The target is a NIPSNAP domain-containing protein: MITCHLKYVIDPYQLPAFEAYGKLWIDLVNRMGGVHHGYFLPSEGANNIAYALFSFESLAAYEQYRTASQTDPECIAAFALAEQQRFILSYERSFLRPMLG

The starting binder is a nanobody of 116 residues: EVQLVESGGGLVQPGRSLTLSCAASGFTLNDTFLGWYRQAPGKQRELVAAIIVDFNYAADSVKGRFTISRDNAKNSIYLQMNSLRPEDTALYYCAAAQLKGRDAYWGQGTQVTVSS

Structure prediction before any mutation:
């Protein structure tokens, strides 16, 4: 199993749009063969940093998910929404070995 | 069986309007992602308009001209296309995805050609 860790730098004045985006991706990852562990939004401290975590059985499964996302209508719409509204300023993606209990 | 069937495409002159319809069967449109896409010759498929969770989306190239709508009683999705331009010429598809545990679905497409 491999876990994708995403660190987002977001526009803090567009948090509702980022939240809607995150809700889409929770469902998208889950229906496309992954397990989404959730989004972690700003609370106390920095007002513009958010995280997401999701897992796949392997890097090969993750690659298949990424390829499928390019033609999935809901994934395409999620990418288009983020590009148009610019609530994500940047991100860092890392792949980690999970120890989830 | 889930099906999406588009209709209403055709040949139109620039500046005119056209309404595309997409009839859904095998599922209801409540609590679903709904979108209209297009693919012009030699180009990648692009999103034109969508109903996304809490947002209505329209691509910048069609904003103010195209409007997506949904009629749950008729289980149908519409795209109202006004002030059509030659660059709107494409094969238009509807698509839907139900939340949680379902795949996404595409229609077969309907051709729109805008030519003087």
């Amino acid at each position: 199993m491999i876990t994708c860790h995403l660190k987002y730098v977001i526009d803090p004045y567009q948090l509702p749009a980022f939240e809607a985006y995150g809700k889409l991706w929770i469902d998208l990852v889950n229906r496309m063969g992954g397990v989404h562990h959730g989004y972690f939004l700003p609370s106390e401290g920095a007002n513009n940093i958010a995280y997401a975590l999701f897992s796949f059985e392997s890097l090969a499964a993750y690659e298949q998910y990424r390829t499928a996302s390019q033609t999935d209508p809901e994934c395409i719409a999620a990418f288009a929404l983020a590009e148009q509204q610019r609530f994500i300023l940047s991100y860092e993606r890392s792949f980690l070995r999970p120890m989830l209990g | 069986e889930v099906q999406l069937v588009e209709s209403g495409g055709g040949l139109v002159q620039p500046g005119r309007s056209l309404t595309l319809s997409c009839a859904a069967s095998g599922f209801t449109l409540n609590d679903t992602f709904l979108g209209w896409y297009r693919q012009a010759p030699g180009k990648q498929r692009e999103l034109v308009a969508a109903i996304i969770v809490d947002f209505n989306y329209a691509a910048d190239s069609v904003k103010g001209r195209f409007t997506i709508s949904r009629d749950n009683a008729k289980n149908s999705i519409y795209l109202q296309m006004n002030s059509l331009r030659p660059e709107d010429t494409a094969l238009y598809y509807c698509a839907a995805a139900q939340l949680k545990g379902r795949d996404a679905y595409w229609g077969q497409g309907t051709q729109v050609t805008v030519s003087s």

Residues are numbered sequentially along each chain, not by an antibody scheme. Nothing here has been measured: every structure and every effect on binding is a model's prediction.

The site is a helical surface. At one end, target P73 is surrounded by binder F33 from CDR1, framework Y37 and W106, and CDR3's A95 and A104. CDR2 covers a nonpolar stretch that includes target A20, L24, A77, A80 and L81, while target D27, R31, E74 and Q84 provide a polar rim. Each variant is made from, and compared with, the best design so far, called the reference. Initially that is the starting binder.

Two changes are made to the binder: F33M and R102K. The predicted outcome is a decline in binding. F33 rests against target P73, E74 and A77, whereas R102 in CDR3 only grazes target R31. The variant cannot be placed reliably. Losing the flat ring may matter, but neither substitution is tested alone.

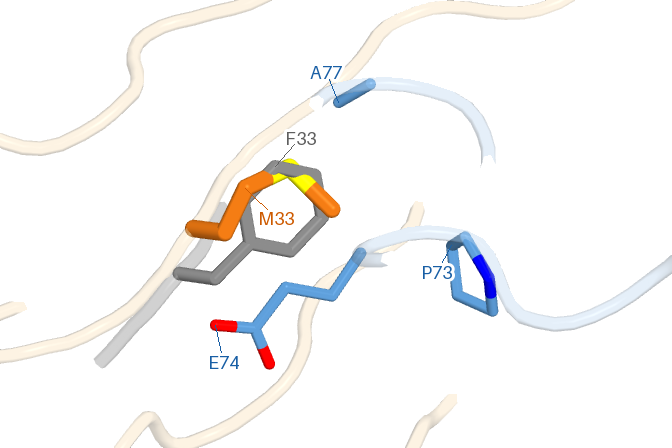
F33M beside target P73, E74 and A77, with the old side chain gray, the new one orange and target residues blue. In every panel, a dashed line is a polar contact in that particular model; the discussion ignores those that don't recur across predictions.

V53I with A104Y is predicted to weaken binding. In the reference, CDR2's V53 meets target L24, and A104 meets target P73. Both side chains grow, but without a dependable pose we cannot see how the bulk is accommodated.

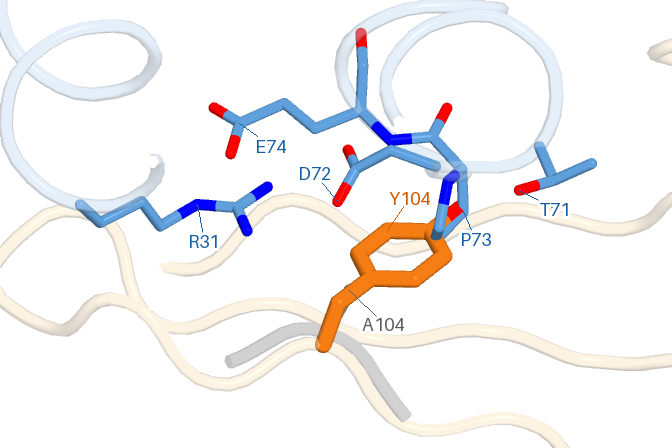
A104Y laid onto the reference pose, near target R31, P73 and E74.

One would expect the Y57G, L99N variant to bind more weakly than the reference. Y57 in CDR2 covers target A80, L81 and Q84, and L99 in CDR3 leans on target D27. The new contacts are uncertain, though both substitutions remove nonpolar surface that probably helps packing.

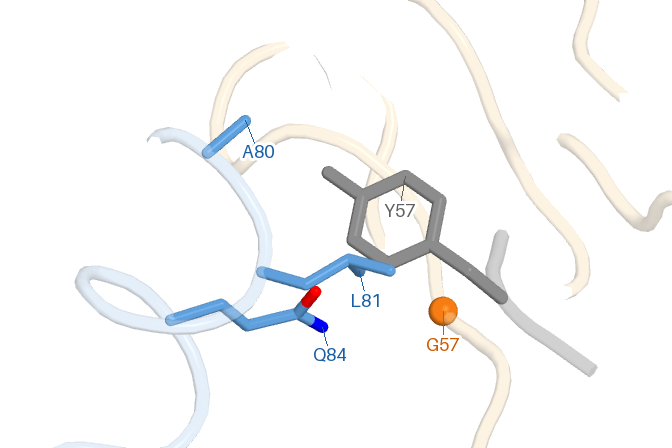
Y57G beside target A80, L81 and Q84.

With A97Y and A104E introduced, predicted affinity falls. These CDR3 alanines sit against target E74 and P73, respectively. No clear pose emerges, and the larger side chains may fit poorly here in combination.

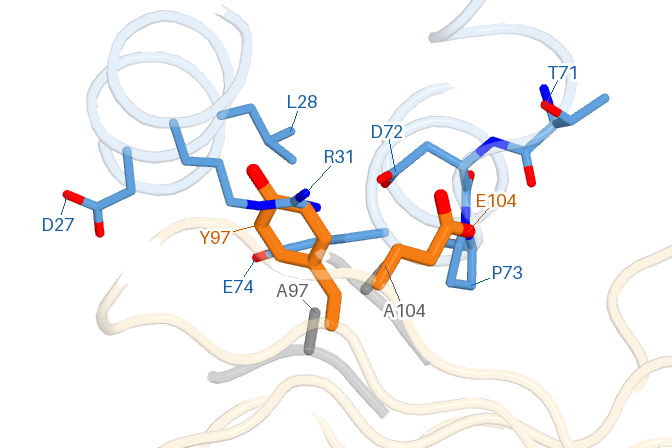
A97Y and A104E laid onto the reference pose, near target D27, R31, P73 and E74.

If we introduce A97Y with A104N, we see looser predicted binding. The same alanine contacts are at stake, and the placement is again unresolved. Since neutral asparagine does not rescue the pair, glutamate's charge is unlikely to be the whole explanation for the previous decline.

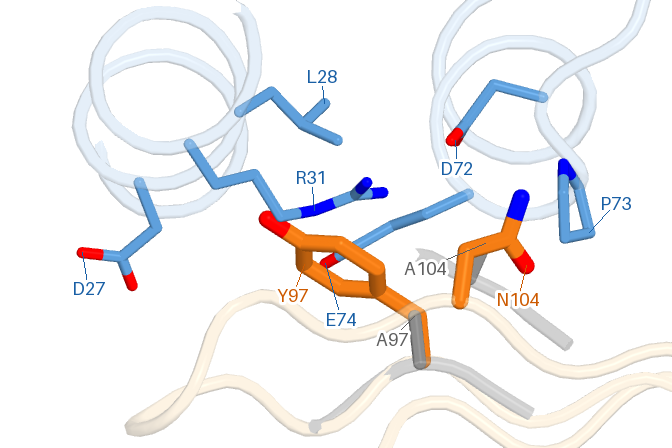
A97Y and A104N laid onto the reference pose, near target D27, R31, P73 and E74.

The binder now receives A97K and A104Y, and the predicted outcome is essentially no change. K97 trades alanine's contact with target E74 for a salt bridge to target D27, while position 104 moves from target P73 to hydrogen-bond with E74. The pose shifts, costing binder F33 its packing and Y37 its hydrogen bond at target P73. Gains and losses appear to cancel, and the starting binder remains the reference.

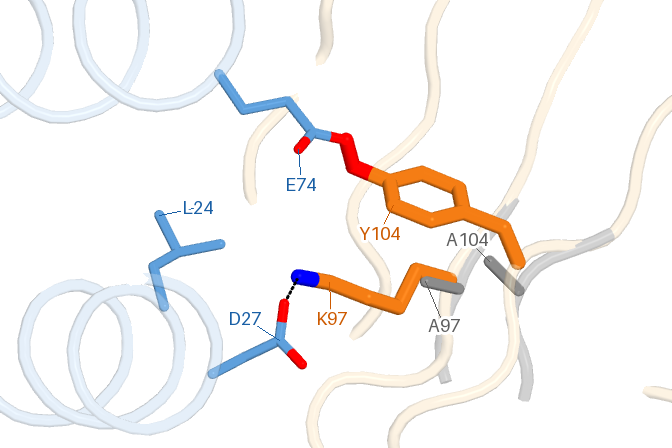
A97K and A104Y near target L24, D27 and E74, with the old binder laid onto the new pose.

K100S with A104G weakens modelled binding. K100 in CDR3 only brushes target D27, and A104 touches target P73. The variant has no trustworthy pose. Losing a positive charge near an acid, or loosening the loop with glycine, could each contribute.

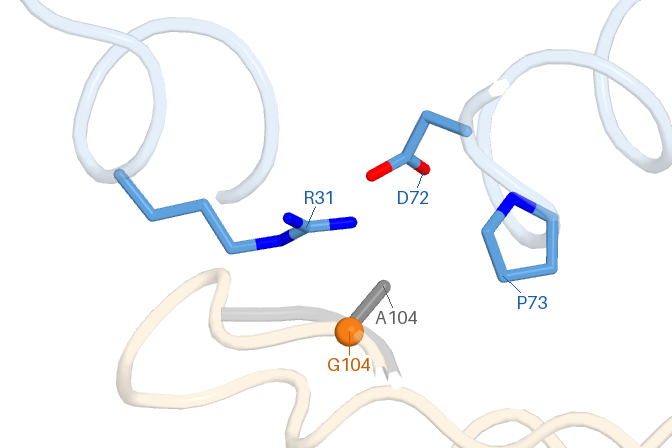
A104G laid onto the reference pose, near target R31, D72 and P73.

The F33G, A59D variant is expected to bind more weakly. Glycine removes the ring lying across target P73, E74 and A77, while CDR2's A59 hardly reaches target Q84. The missing ring seems the likelier cause, although the new interface cannot be resolved.

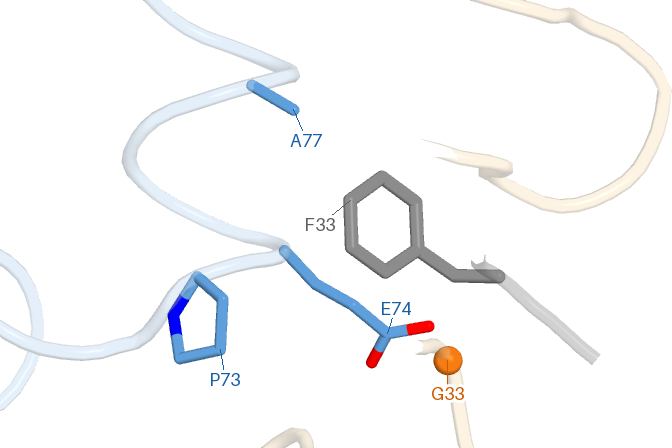
F33G beside target P73, E74 and A77.

With T32R and F55Y introduced, predicted affinity rises. T32 in CDR1 has no consistent partner, but the long, positive arginine reaches target D27. In CDR2, F55 lies against target A17, A20 and L81, whereas Y55 only skims the alanines. Binder R102 also gains a backbone hydrogen bond to target R31. Arginine near an acid is a plausible benefit, though the substitutions are not separated. Both enter the new reference.

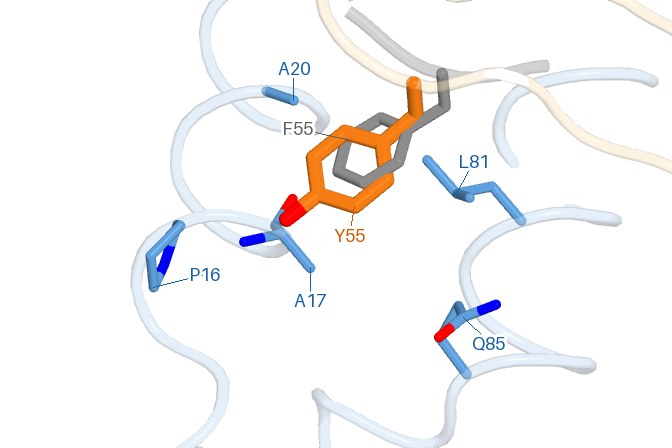
F55Y beside target A17, A20, L81 and Q85.

If we introduce F33W and Y57S, modelled binding becomes far looser. Tryptophan enlarges the ring facing target P73, E74 and A77, and serine removes most of the side chain covering target A80, L81 and Q84. Crowding and a gap are both possible, but no reliable pose confirms either.

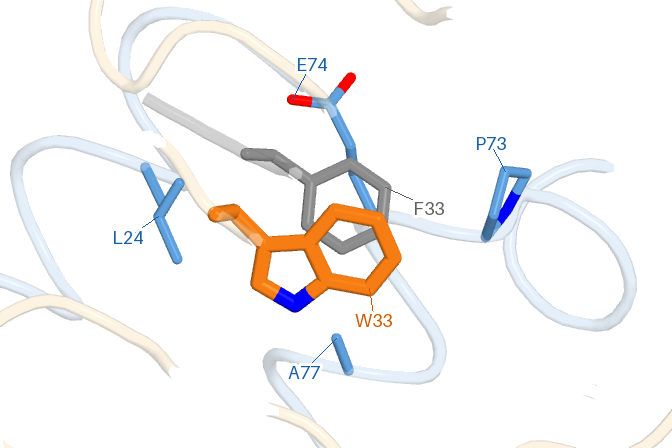
F33W beside target L24, P73, E74 and A77.

Y57S is next paired with G101W, and the predicted outcome is a decline. S57 loses tyrosine's contacts with target A80, L81 and Q84, and binder I52 lets go of target A77 and L81. In CDR3, W101 merely grazes target R31, as glycine does. Binder L99 gains contact with target D27, apparently too little to offset the lost CDR2 packing.

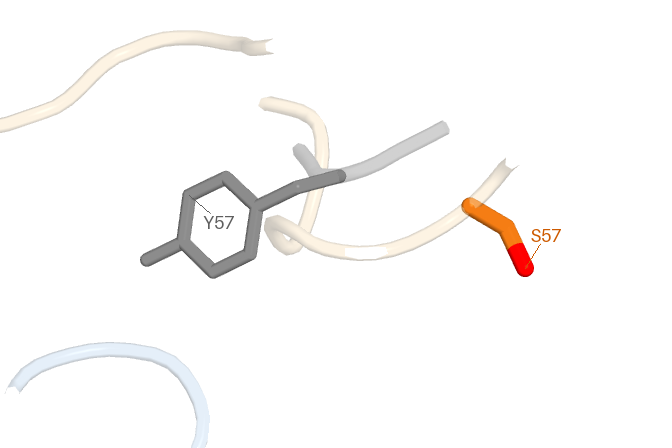
Y57S, with the old binder laid onto the new pose.

Y55F with Q98D greatly weakens predicted binding. Y55 makes only glancing contact with target A17 and A20, as does CDR3's Q98 with target R31, and the variant finds no convincing placement. Such light contacts do not explain so large a drop.

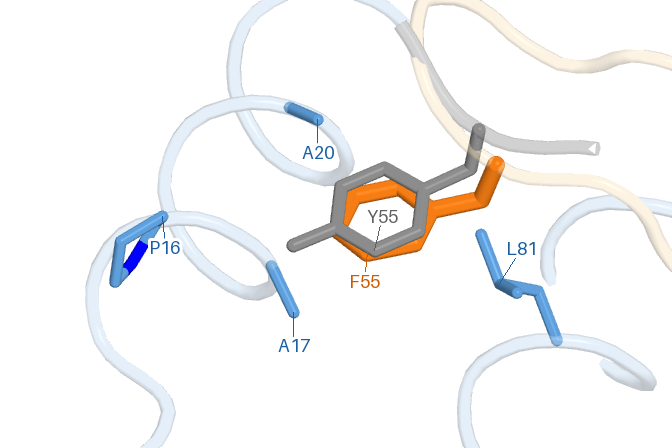
Y55F beside target A17, A20 and L81.

One would expect the F33K, Y55L variant to bind far more weakly. Lysine replaces the ring on target P73, E74 and A77 with a flexible, charged chain, and leucine replaces the tyrosine near target A17 and A20. The pose is uncertain, but the result fits a preference for phenylalanine at binder position 33.

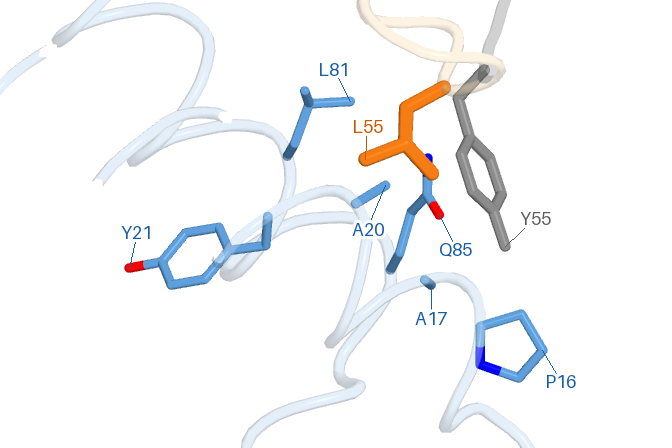
Y55L beside target A17, A20, Y21 and L81.

With V53I and L99G introduced, computed affinity rises. In the current reference V53 touches target K23, whereas the slightly larger isoleucine settles against target A20 and L24, a good nonpolar match. G99, like the leucine it replaces, scarcely meets target D27. The contacts point toward I53, though its earlier pairing with A104Y warns that context matters. This variant becomes the reference.

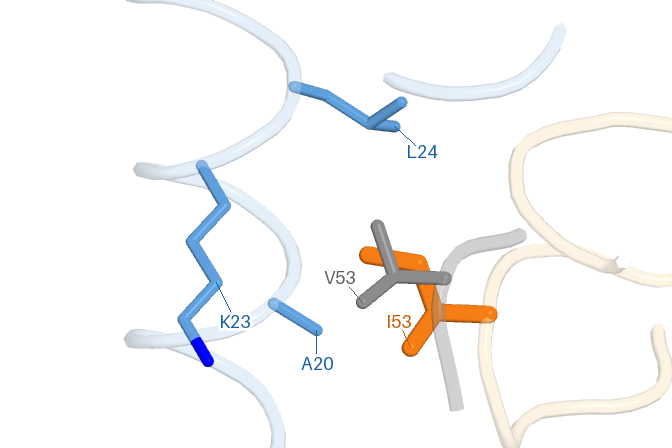
V53I beside target A20, K23 and L24.

If we introduce R32Y and A58Y, the prediction is looser binding. In this reference, R32 forms salt bridges with target D27 and E74 and hydrogen-bonds to the backbone of target L24. Tyrosine keeps none of this, which probably contributes. Position 58 in CDR2 retains its backbone hydrogen bond to target Q84, but binder Y55 loses its contacts with target A17 and A20.

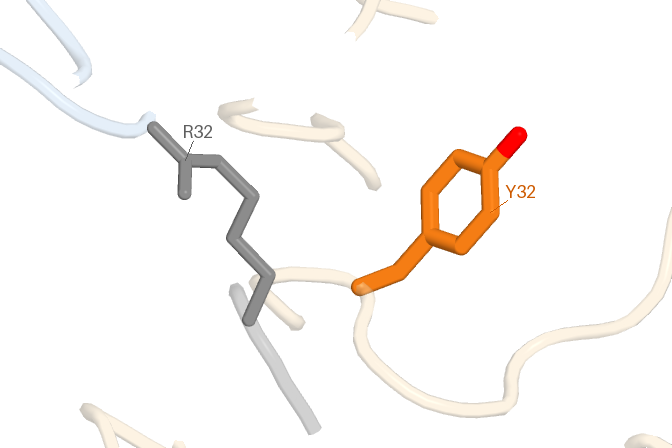
R32Y, with the old binder laid onto the new pose.

Two changes are made in CDR2: Y57L and A58T. The predicted outcome is an improvement. Y57 here contacts target A80 and Q84, and branched leucine adds L81. T58 preserves the backbone hydrogen bond to target Q84. Binder I52 gains target A78 and binder I53 gains target L81, suggesting a closer nonpolar fit. That apparently outweighs binder L47 leaving target A77, binder Y55 leaving target A17, and binder R32 approaching the like-charged target R31. Both substitutions are carried forward.

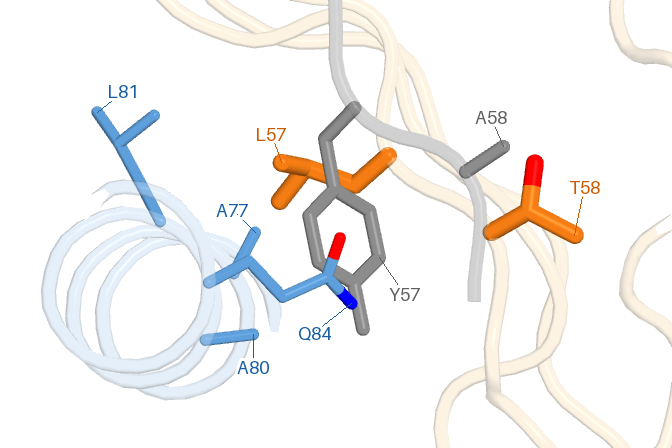
Y57L and A58T beside target A77, A80, L81 and Q84.

Y55K with D103G leaves predicted binding about the same. Y55 now lies against target L81 and Q85, and lysine keeps L81, presumably through its hydrocarbon stem. G103 gives up a CDR3 salt bridge to target R31, so that bridge seems dispensable in this pairing. The reference stays.

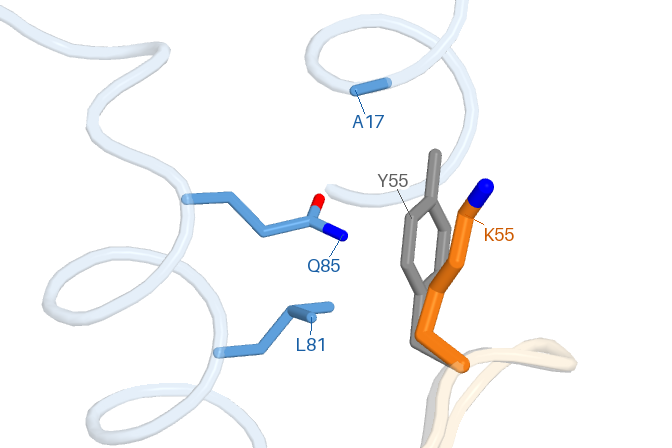
Y55K beside target A17, L81 and Q85.

The Y55A, L57D variant is expected to bind far more weakly. Neither new side chain holds the target, so their contacts across target A80, L81, Q84 and Q85 disappear, and binder I52 loses target A77 and A78. New framework contacts from binder L47 and W106 do not compensate. A short side chain and a charged one probably make poor cover for this largely nonpolar patch.

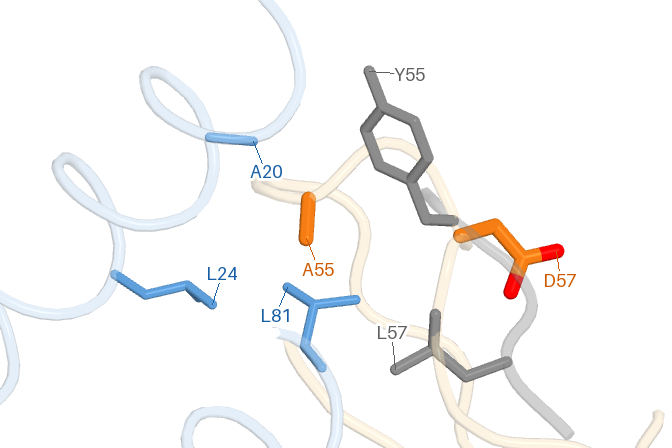
Y55A and L57D near target A20, L24 and L81, with the old binder laid onto the new pose.

The best design overall carries T32R, V53I, F55Y, Y57L, A58T and L99G, and is predicted to bind far better than the start, with a confidently modelled interface: EVQLVESGGGLVQPGRSLTLSCAASGFTLNDRFLGWYRQAPGKQRELVAAIIIDYNLTADSVKGRFTISRDNAKNSIYLQMNSLRPEDTALYYCAAAQGKGRDAYWGQGTQVTVSS

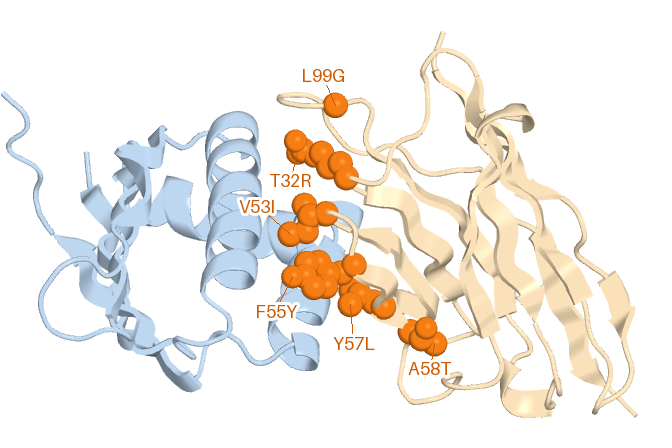
The final complex, with the target pale blue, the binder pale orange and side chains that differ from the start as orange spheres.

The predictions favor a binder that covers two nonpolar patches and complements their rim. Around target P73, they favor binder F33, supported by Y37 and W106, with small alanines at 95 and 104. Over target A20, L24 and L81, they favor branched hydrophobic side chains at binder positions 52, 53 and 57, and a residue at 55 long enough to reach the patch. At the rim, they favor binder R32 between target D27 and E74. Binder position 58 holds target Q84 through its backbone, and the backbone of binder G101 and R102 engages target D27 and R31.

The predictions argue against replacing binder F33, giving up R32, putting a small or acidic residue at 57, or placing tyrosine at 97 alongside a larger residue at 104. Because every variant changes two positions, each of these single-residue preferences remains an inference.